# Designing a minibinder for a bacterial putative gluconeogenesis factor

The binder covers an exposed strand on a bacterial putative gluconeogenesis factor, together with the helices and loops beside it. This surface mixes nonpolar side chains with acidic and basic ones.

Target sequence: MADLTAIVTVTDDGGSSGRLRREYRILPPGDIRNCMVALADDEALLSRLFQYRFPPAGKDLAGHSFGNLFLTALTHVTGDFTEAVRVSGKVLAIRGRIFPSTLANVTLEATLENGRRVRGETRISQSTARIRRIALVPRNVRPLAEALAAVAAADLIVLGPGSLYTSIIPNLLIPEMARAIARSKAPRVYIANLMTQPGETTGYTLADHVRAIQEHTPGRVLDWVVANHKVVSPAVARRYRRQGAQQVIVDLPALQKLGLRAILDNLIEEHGVIRHNSRRLARLLLEEFSSPRLN

Starting binder, 86 residues: GKKRIFEYEVIRNDGEEVREVELRFVVSAEERRIFIYRKNDDGEWEFIGLFVLEPDDDPDDDELVAKYLAADKQYTNPKLIDEREE

The two are predicted to dock like this:
Amino acid sequence: MADLTAIVTVTDDGGSSGRLRREYRILPPGDIRNCMVALADDEALLSRLFQYRFPPAGKDLAGHSFGNLFLTALTHVTGDFTEAVRVSGKVLAIRGRIFPSTLANVTLEATLENGRRVRGETRISQSTARIRRIALVPRNVRPLAEALAAVAAADLIVLGPGSLYTSIIPNLLIPEMARAIARSKAPRVYIANLMTQPGETTGYTLADHVRAIQEHTPGRVLDWVVANHKVVSPAVARRYRRQGAQQVIVDLPALQKLGLRAILDNLIEEHGVIRHNSRRLARLLLEEFSSPRLN
Amino acid sequence: GKKRIFEYEVIRNDGEEVREVELRFVVSAEERRIFIYRKNDDGEWEFIGLFVLEPDDDPDDDELVAKYLAADKQYTNPKLIDEREE
Repeated sequence: MADLTAIVTVTDDGGSSGRLRREYRILPPGDIRNCMVALADDEALLSRLFQYRFPPAGKDLAGHSFGNLFLTALTHVTGDFTEAVRVSGKVLAIRGRIFPSTLANVTLEATLENGRRVRGETRISQSTARIRRIALVPRNVRPLAEALAAVAAADLIVLGPGSLYTSIIPNLLIPEMARAIARSKAPRVYIANLMTQPGETTGYTLADHVRAIQEHTPGRVLDWVVANHKVVSPAVARRYRRQGAQQVIVDLPALQKLGLRAILDNLIEEHGVIRHNSRRLARLLLEEFSSPRLN
Repeated sequence: GKKRIFEYEVIRNDGEEVREVELRFVVSAEERRIFIYRKNDDGEWEFIGLFVLEPDDDPDDDELVAKYLAADKQYTNPKLIDEREE
């Protein structure tokens, strides 16, 4: 059984999380909540309650997640967001640990290829121009000490799955975190995105994703990519293309030039939307990386 | 375990240059993997990655490597140079 620690970015500024962040001066709880539910038993009634969203019929509660409200209240009761996260994890009987990447109040800022600067995760996700760089505001934040310690002790470091600029890169913009990953002797594995995200990564190949990561870190932070090689059905491809998205191209020669090795598997599930086959991905990571060092 | 080796000459386009390279695919029935090597400038085989086989893939199928290679548009004009078993 693997000892799992999840380190979650805290830059979400939209929806229920954004409203709670502004109104109650807490770190945005939504990504933490999603991570907790993923680590909990899917069929448990409490997990379903955490995901419950109040319908739009009411004004005051409309669109809020119960889990977000629970985390918000618990943060105020304990006076400590990290403690609220820990206690909530116990309530859901989650497998492993969840830490925010930082306790600092940070926002995300993008410099677009057209030179414009856009602040806030929501506004960045709505942008039509390609992103040149992303940064935290303020820049010089410290990571949560427990998160940093977990990275230093890890036998395997996994980046992703998740949105390149709004989930993966933000944690790497914390200088101490990036340095800890760069110094690690553990395999450092990027889980490749399956589909491009319109606006954010329009037209990106897998090597383009890796370049973006490398351009935002002071040193090398990746050894491997784990990627899907199964081509989506033509019908699915056409549906995503109408929305401005396409399957990420796995460009092995370019990845090789960047110094990465690739593990290619059938990692797609097509259940209305495209997503990673989580069970197969987890099994693959354990099979390939629980052996002796692969350097 | 029994392994089958396929060596190809292909055209590689890495986005900056186009050149001929040699690839070696090692099919392991026991591990259900195809290991991928590229011949470097020193003439040595460098490991660059692997494919995980689907449950219905037959490791003894002579066309298996060609199927997987054809799916990668970044390697073109494949020419089988050698095929052997170890």

All structures and outcomes here reflect how a predictive model sees the interface, and none is a laboratory measurement. Each candidate is compared with the parent sequence, meaning the best design so far. Residues numbered above 200 belong to the target.

## The loops around the interface

What happens on changing binder Asp72 to Glu?

Prediction: Affinity rises, and the edit joins the parent sequence. Asp72, in a loop, only grazes target Leu252, whereas Glu72 rests against it. The extra methylene probably supplies reach and a little nonpolar surface while keeping the charge.

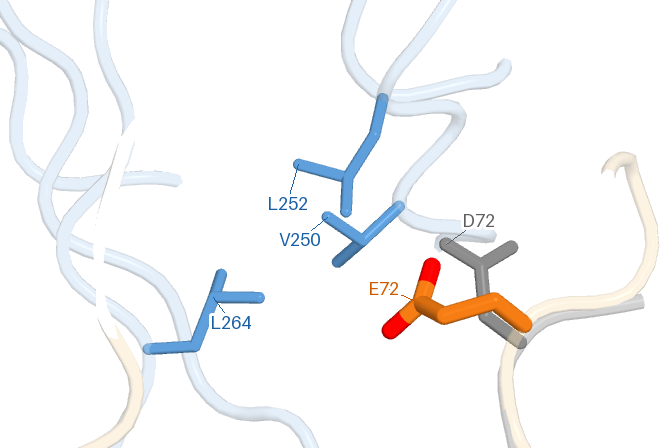
Asp72 to Glu, with the old side chain in gray, the new one in orange, and target Val250, Leu252 and Leu264 in blue. In every panel, a dashed line is a polar contact in that particular model; a bond that most other predictions lack is treated as absent in the text.

How does the binder respond to the loop edit Leu53 to Glu?

Prediction: Binding is sharply reduced, so leucine stays. Leu53 makes only marginal contact with target Arg280, and the candidate cannot be placed on the target with confidence. A charge may unsettle this loop, but there are no reliable new contacts to explain the loss.

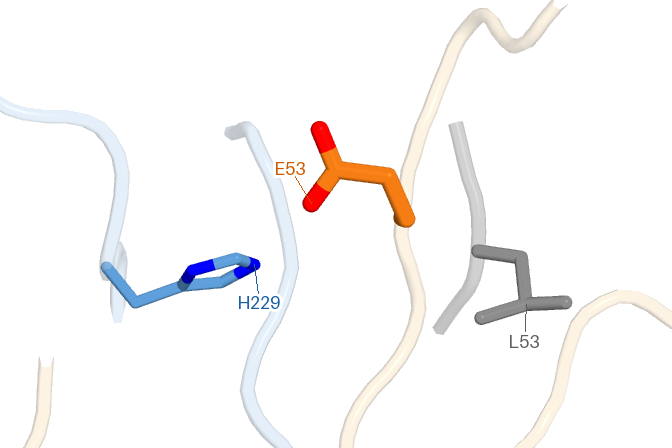
Leu53 to Glu near target His229, with the candidate overlaid on the pose of the parent sequence.

What does an aromatic ring do in another binder loop, with Glu16 to Phe?

Prediction: The candidate scores below the parent sequence. Glu16 lies just within reach of target Lys257, while Phe16 finds no consistent partner. Even a loose attraction between opposite charges may be worth more than an exposed ring.

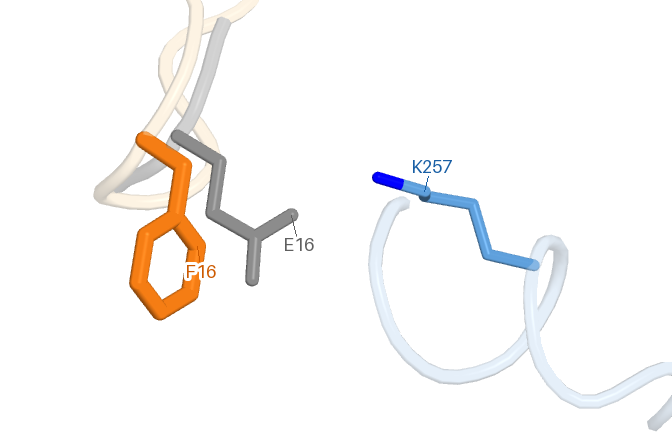
Glu16 to Phe, shown with target Lys257.

What follows from editing binder Gln74 to Ile?

Prediction: Affinity falls, and glutamine is retained. Both side chains lie against target Asp251 and Pro253. Elsewhere, binder Glu46 gains a hydrogen bond to target Gln256, but Glu72 loses its contact with Leu252. Branched isoleucine may shift the loop that positions Glu72.

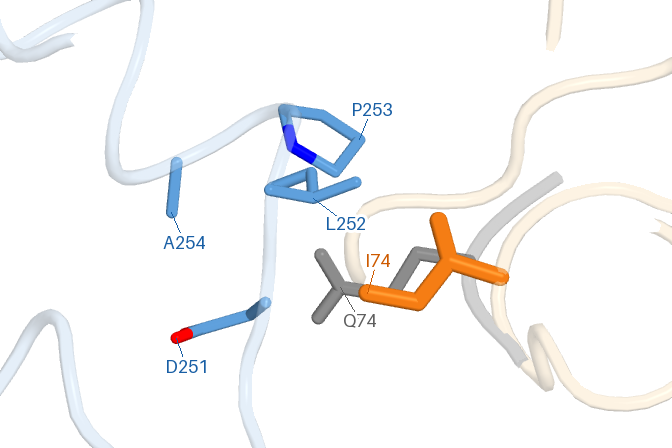
Gln74 to Ile beside target Asp251, Leu252, Pro253 and Ala254.

## The target strand and its neighboring helix

What is the effect of Gly49 to Met, in the binder strand that pairs with the target?

Prediction: The edit diminishes binding and is set aside. Gly49 scarcely meets target Ala262. Methionine reaches Leu252, Ala262 and Leu264, but binder Tyr68 loses contact with target His229. The added bulk may disturb the fit nearby, outweighing the new packing.

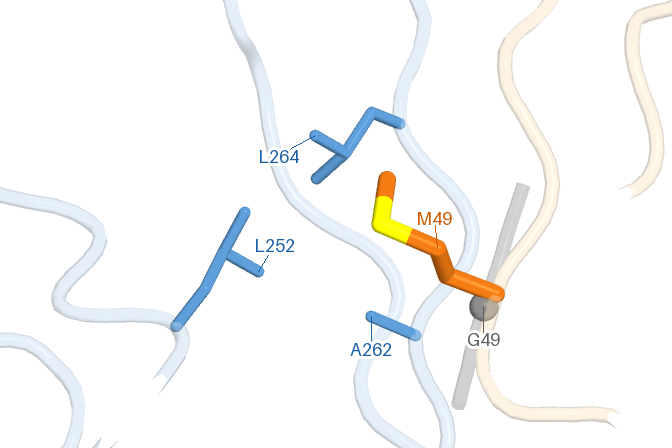
Gly49 to Met among target Leu252, Ala262 and Leu264.

How does Arg12 to Ala, in the binder's first strand, compare?

Prediction: Binding is improved, and Ala12 is carried forward with Glu72. Both arginine and alanine sit against target Pro253, so the contacts alone do not explain the gain. One possibility is that removing a positive charge eases repulsion from target Lys257.

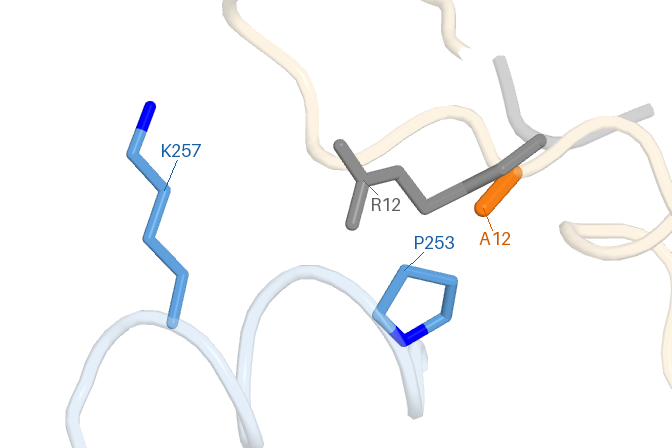
Arg12 to Ala, shown with target Pro253 and Lys257.

Does the binder loop edit Glu17 to Tyr make a difference?

Prediction: Binding is essentially unchanged, and the parent sequence stands. Either residue only brushes target Lys257, suggesting that neither the charge nor the ring contributes much here.

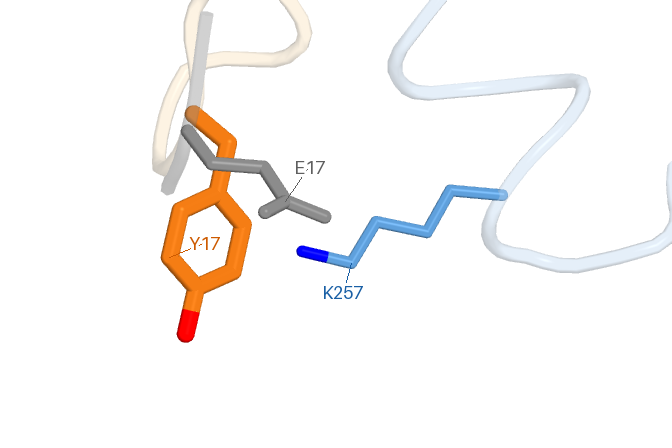
Glu17 to Tyr near target Lys257.

What comes of adding a charge to the binder's first strand with Asn13 to Asp?

Prediction: The candidate scores about level with the parent sequence and is not adopted. These similarly sized polar residues both make minimal contact with target Pro253, and the new charge gains no partner.

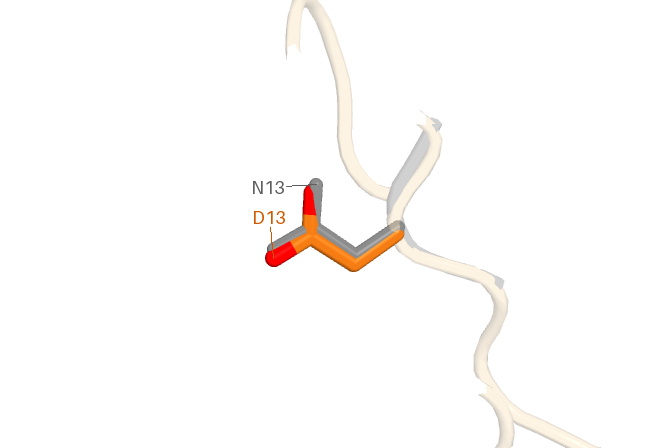
Asn13 to Asp, with no target residue close enough to be drawn.

## The paired strands and their flanks

How does the binder fare with Phe51 to Glu in its pairing strand?

Prediction: Affinity falls steeply, and phenylalanine stays. Its ring nestles against target His229 and Leu264. Glutamate touches both and adds a hydrogen bond to His229, but that probably cannot repay the loss of a broad nonpolar surface and the cost of drawing a charge out of water.

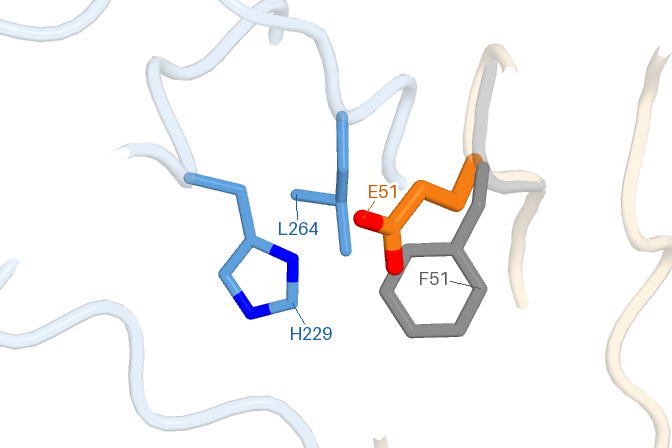
Phe51 to Glu beside target His229 and Leu264.

What about Glu54 to Thr, in the binder loop after that strand?

Prediction: There is no clear gain or loss, so Glu54 remains. Glutamate lies against target Asn266 and hydrogen-bonds to it, while the shorter threonine hardly reaches it. That bond seems to add little, perhaps because water can replace it.

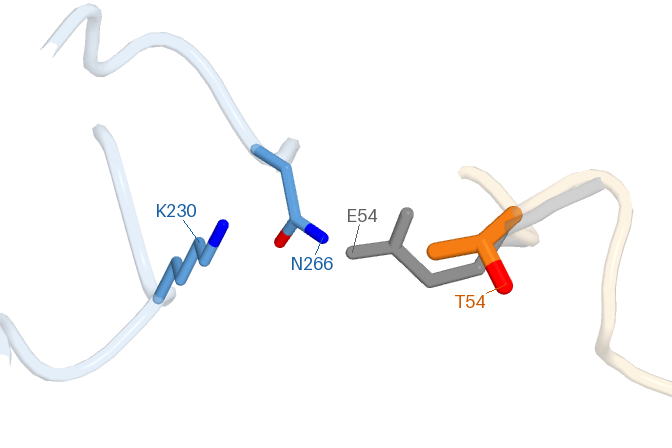
Glu54 to Thr, shown with target Lys230 and Asn266.

Where does Arg33 to Asn, in the binder's third strand, leave the design?

Prediction: It scores far below the parent sequence. Arg33 forms salt bridges with Glu287 and Glu288 on a target helix. Short, neutral asparagine loses both and only skims Glu288, which suggests that this acidic patch needs a positive charge on a long side chain.

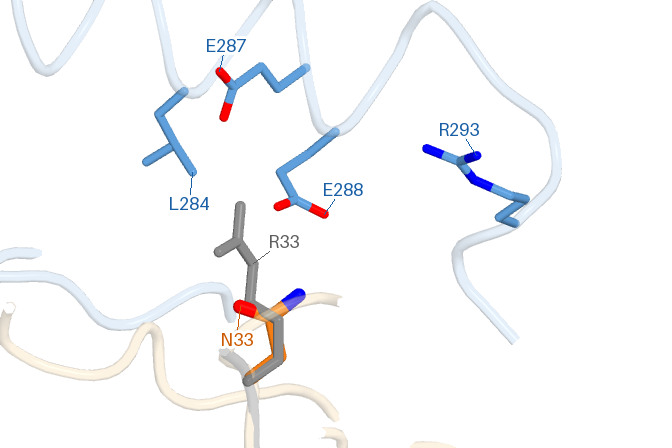
Arg33 to Asn facing target Leu284, Glu287, Glu288 and Arg293.

Does shortening binder Glu17 to Asp matter?

Prediction: Affinity holds roughly steady, and the edit is not kept. Aspartate turns a glancing contact with target Lys257 into a salt bridge. Since glutamate, tyrosine and aspartate all fare alike, this position appears tolerant.

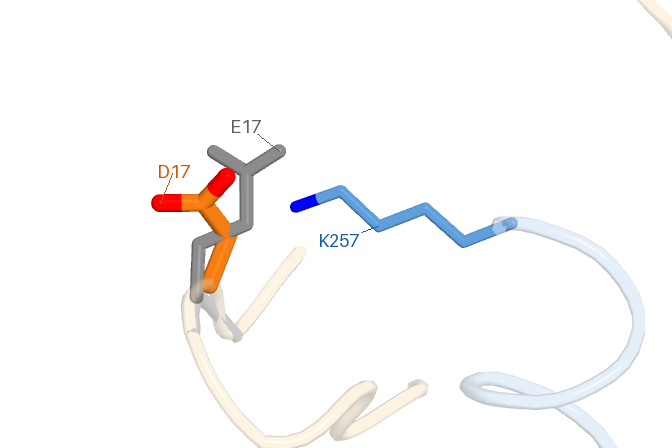
Glu17 to Asp near target Lys257.

What results from Leu50 to Met in the binder's pairing strand?

Prediction: Binding is about the same, so leucine is retained. Both residues form backbone hydrogen bonds with target Ala262 and Leu264 and lean on Ile263. Methionine also reaches Glu288, apparently to little effect.

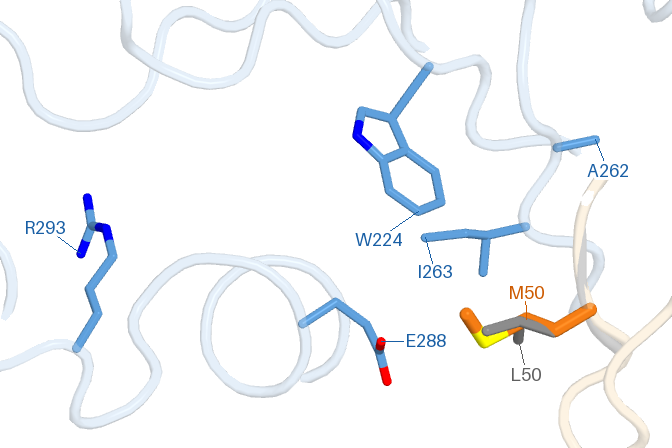
Leu50 to Met among target Trp224, Ala262, Ile263, Glu288 and Arg293.

## The rim of the interface

How does a nonpolar side chain fare with binder Asn13 to Leu?

Prediction: The result is a loss in binding, and Asn13 stays. Neither residue does more than graze target Pro253, but the binder's neighboring contacts change. Asp14 trades Pro253 for Ala254, and the salt bridge to Lys257 passes from Glu16 to Glu17. As aspartate is tolerated at position 13, a small polar residue may help preserve the adjoining loop's shape.

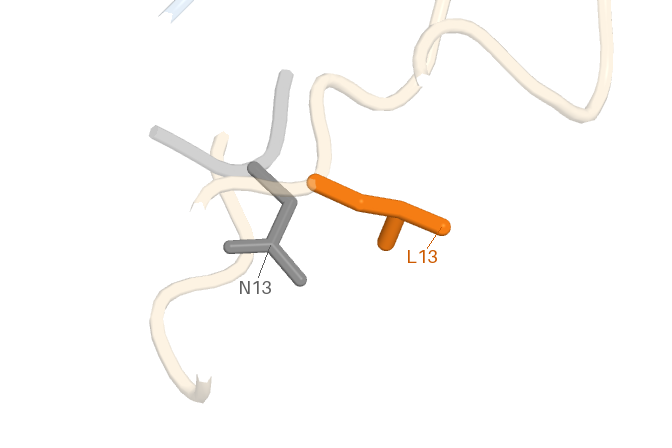
Asn13 to Leu, with no target residue near enough to appear.

What happens in that loop on editing binder Asp14 to Gly?

Prediction: Binding is reduced, and the edit is dropped. Asp14 presses against target Pro253 and Lys257, forming a salt bridge with the lysine. Glycine has only a faint contact with Ala254. Lost charge pairing is a likely cause, and extra flexibility may contribute.

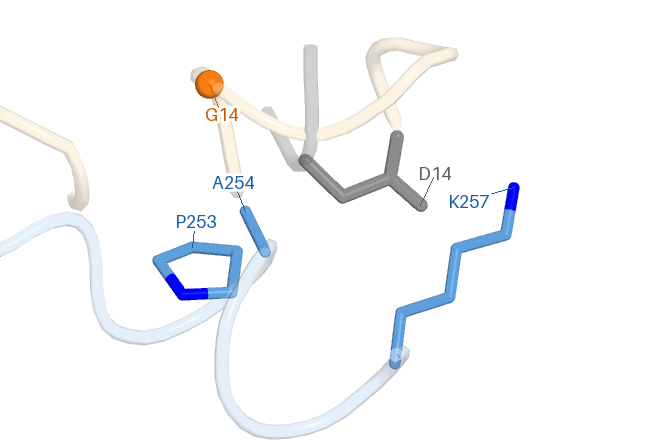
Asp14 to Gly beside target Pro253, Ala254 and Lys257.

What does a larger ring do in the binder's pairing strand, with Phe47 to Trp?

Prediction: Affinity is little changed, and the parent sequence stands. Both rings lie against target Trp224 and Arg261, and Trp47 adds a backbone hydrogen bond to Arg261. Either aromatic residue seems adequate for this surface.

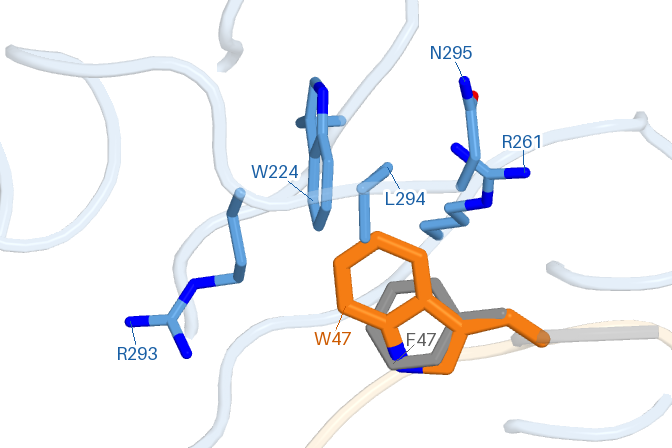
Phe47 to Trp, shown with target Trp224, Arg261, Arg293, Leu294 and Asn295.

## The whole interface

The best design carries Asp72 to Glu and Arg12 to Ala. Its predicted binding is far above that of the starting binder, and its interface is modelled with confidence.

Final sequence: GKKRIFEYEVIANDGEEVREVELRFVVSAEERRIFIYRKNDDGEWEFIGLFVLEPDDDPDDDELVAKYLAAEKQYTNPKLIDEREE

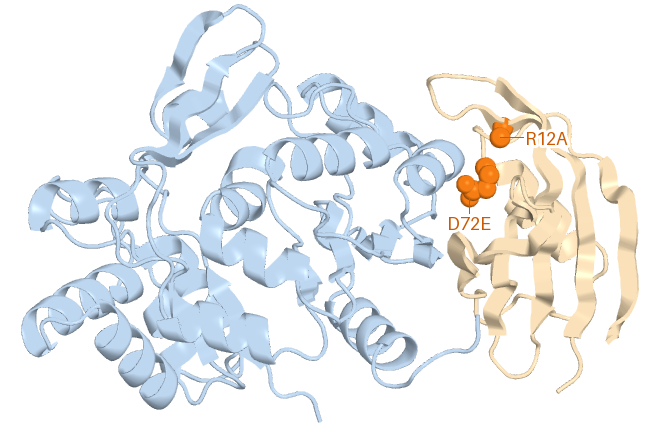
The final complex, with the target in pale blue, the binder in pale orange, and the changed side chains, Ala12 and Glu72, as orange spheres.

The predictions favor a binder strand whose backbone, at Ile48, Leu50 and Val52, pairs with target Ala262 and Leu264. Along it, they favor an aromatic residue at 47, glycine at 49, leucine or methionine at 50, and especially Phe51 against target His229 and Leu264, with Leu53 just beyond.

On the flanks, they favor binder Arg33 opposite target Glu287 and Glu288, acidic residues at 14 and 16 near Lys257, a small alanine at 12 against Pro253, and a glutamate at 72 long enough to reach Leu252. Binder positions 17 and 54 tolerate the alternatives tried. The edits to avoid, according to these predictions, put a negative charge at 51 or 53, add bulk at 49, remove the charge at 14 or 33, or place nonpolar side chains at 13, 16 or 74.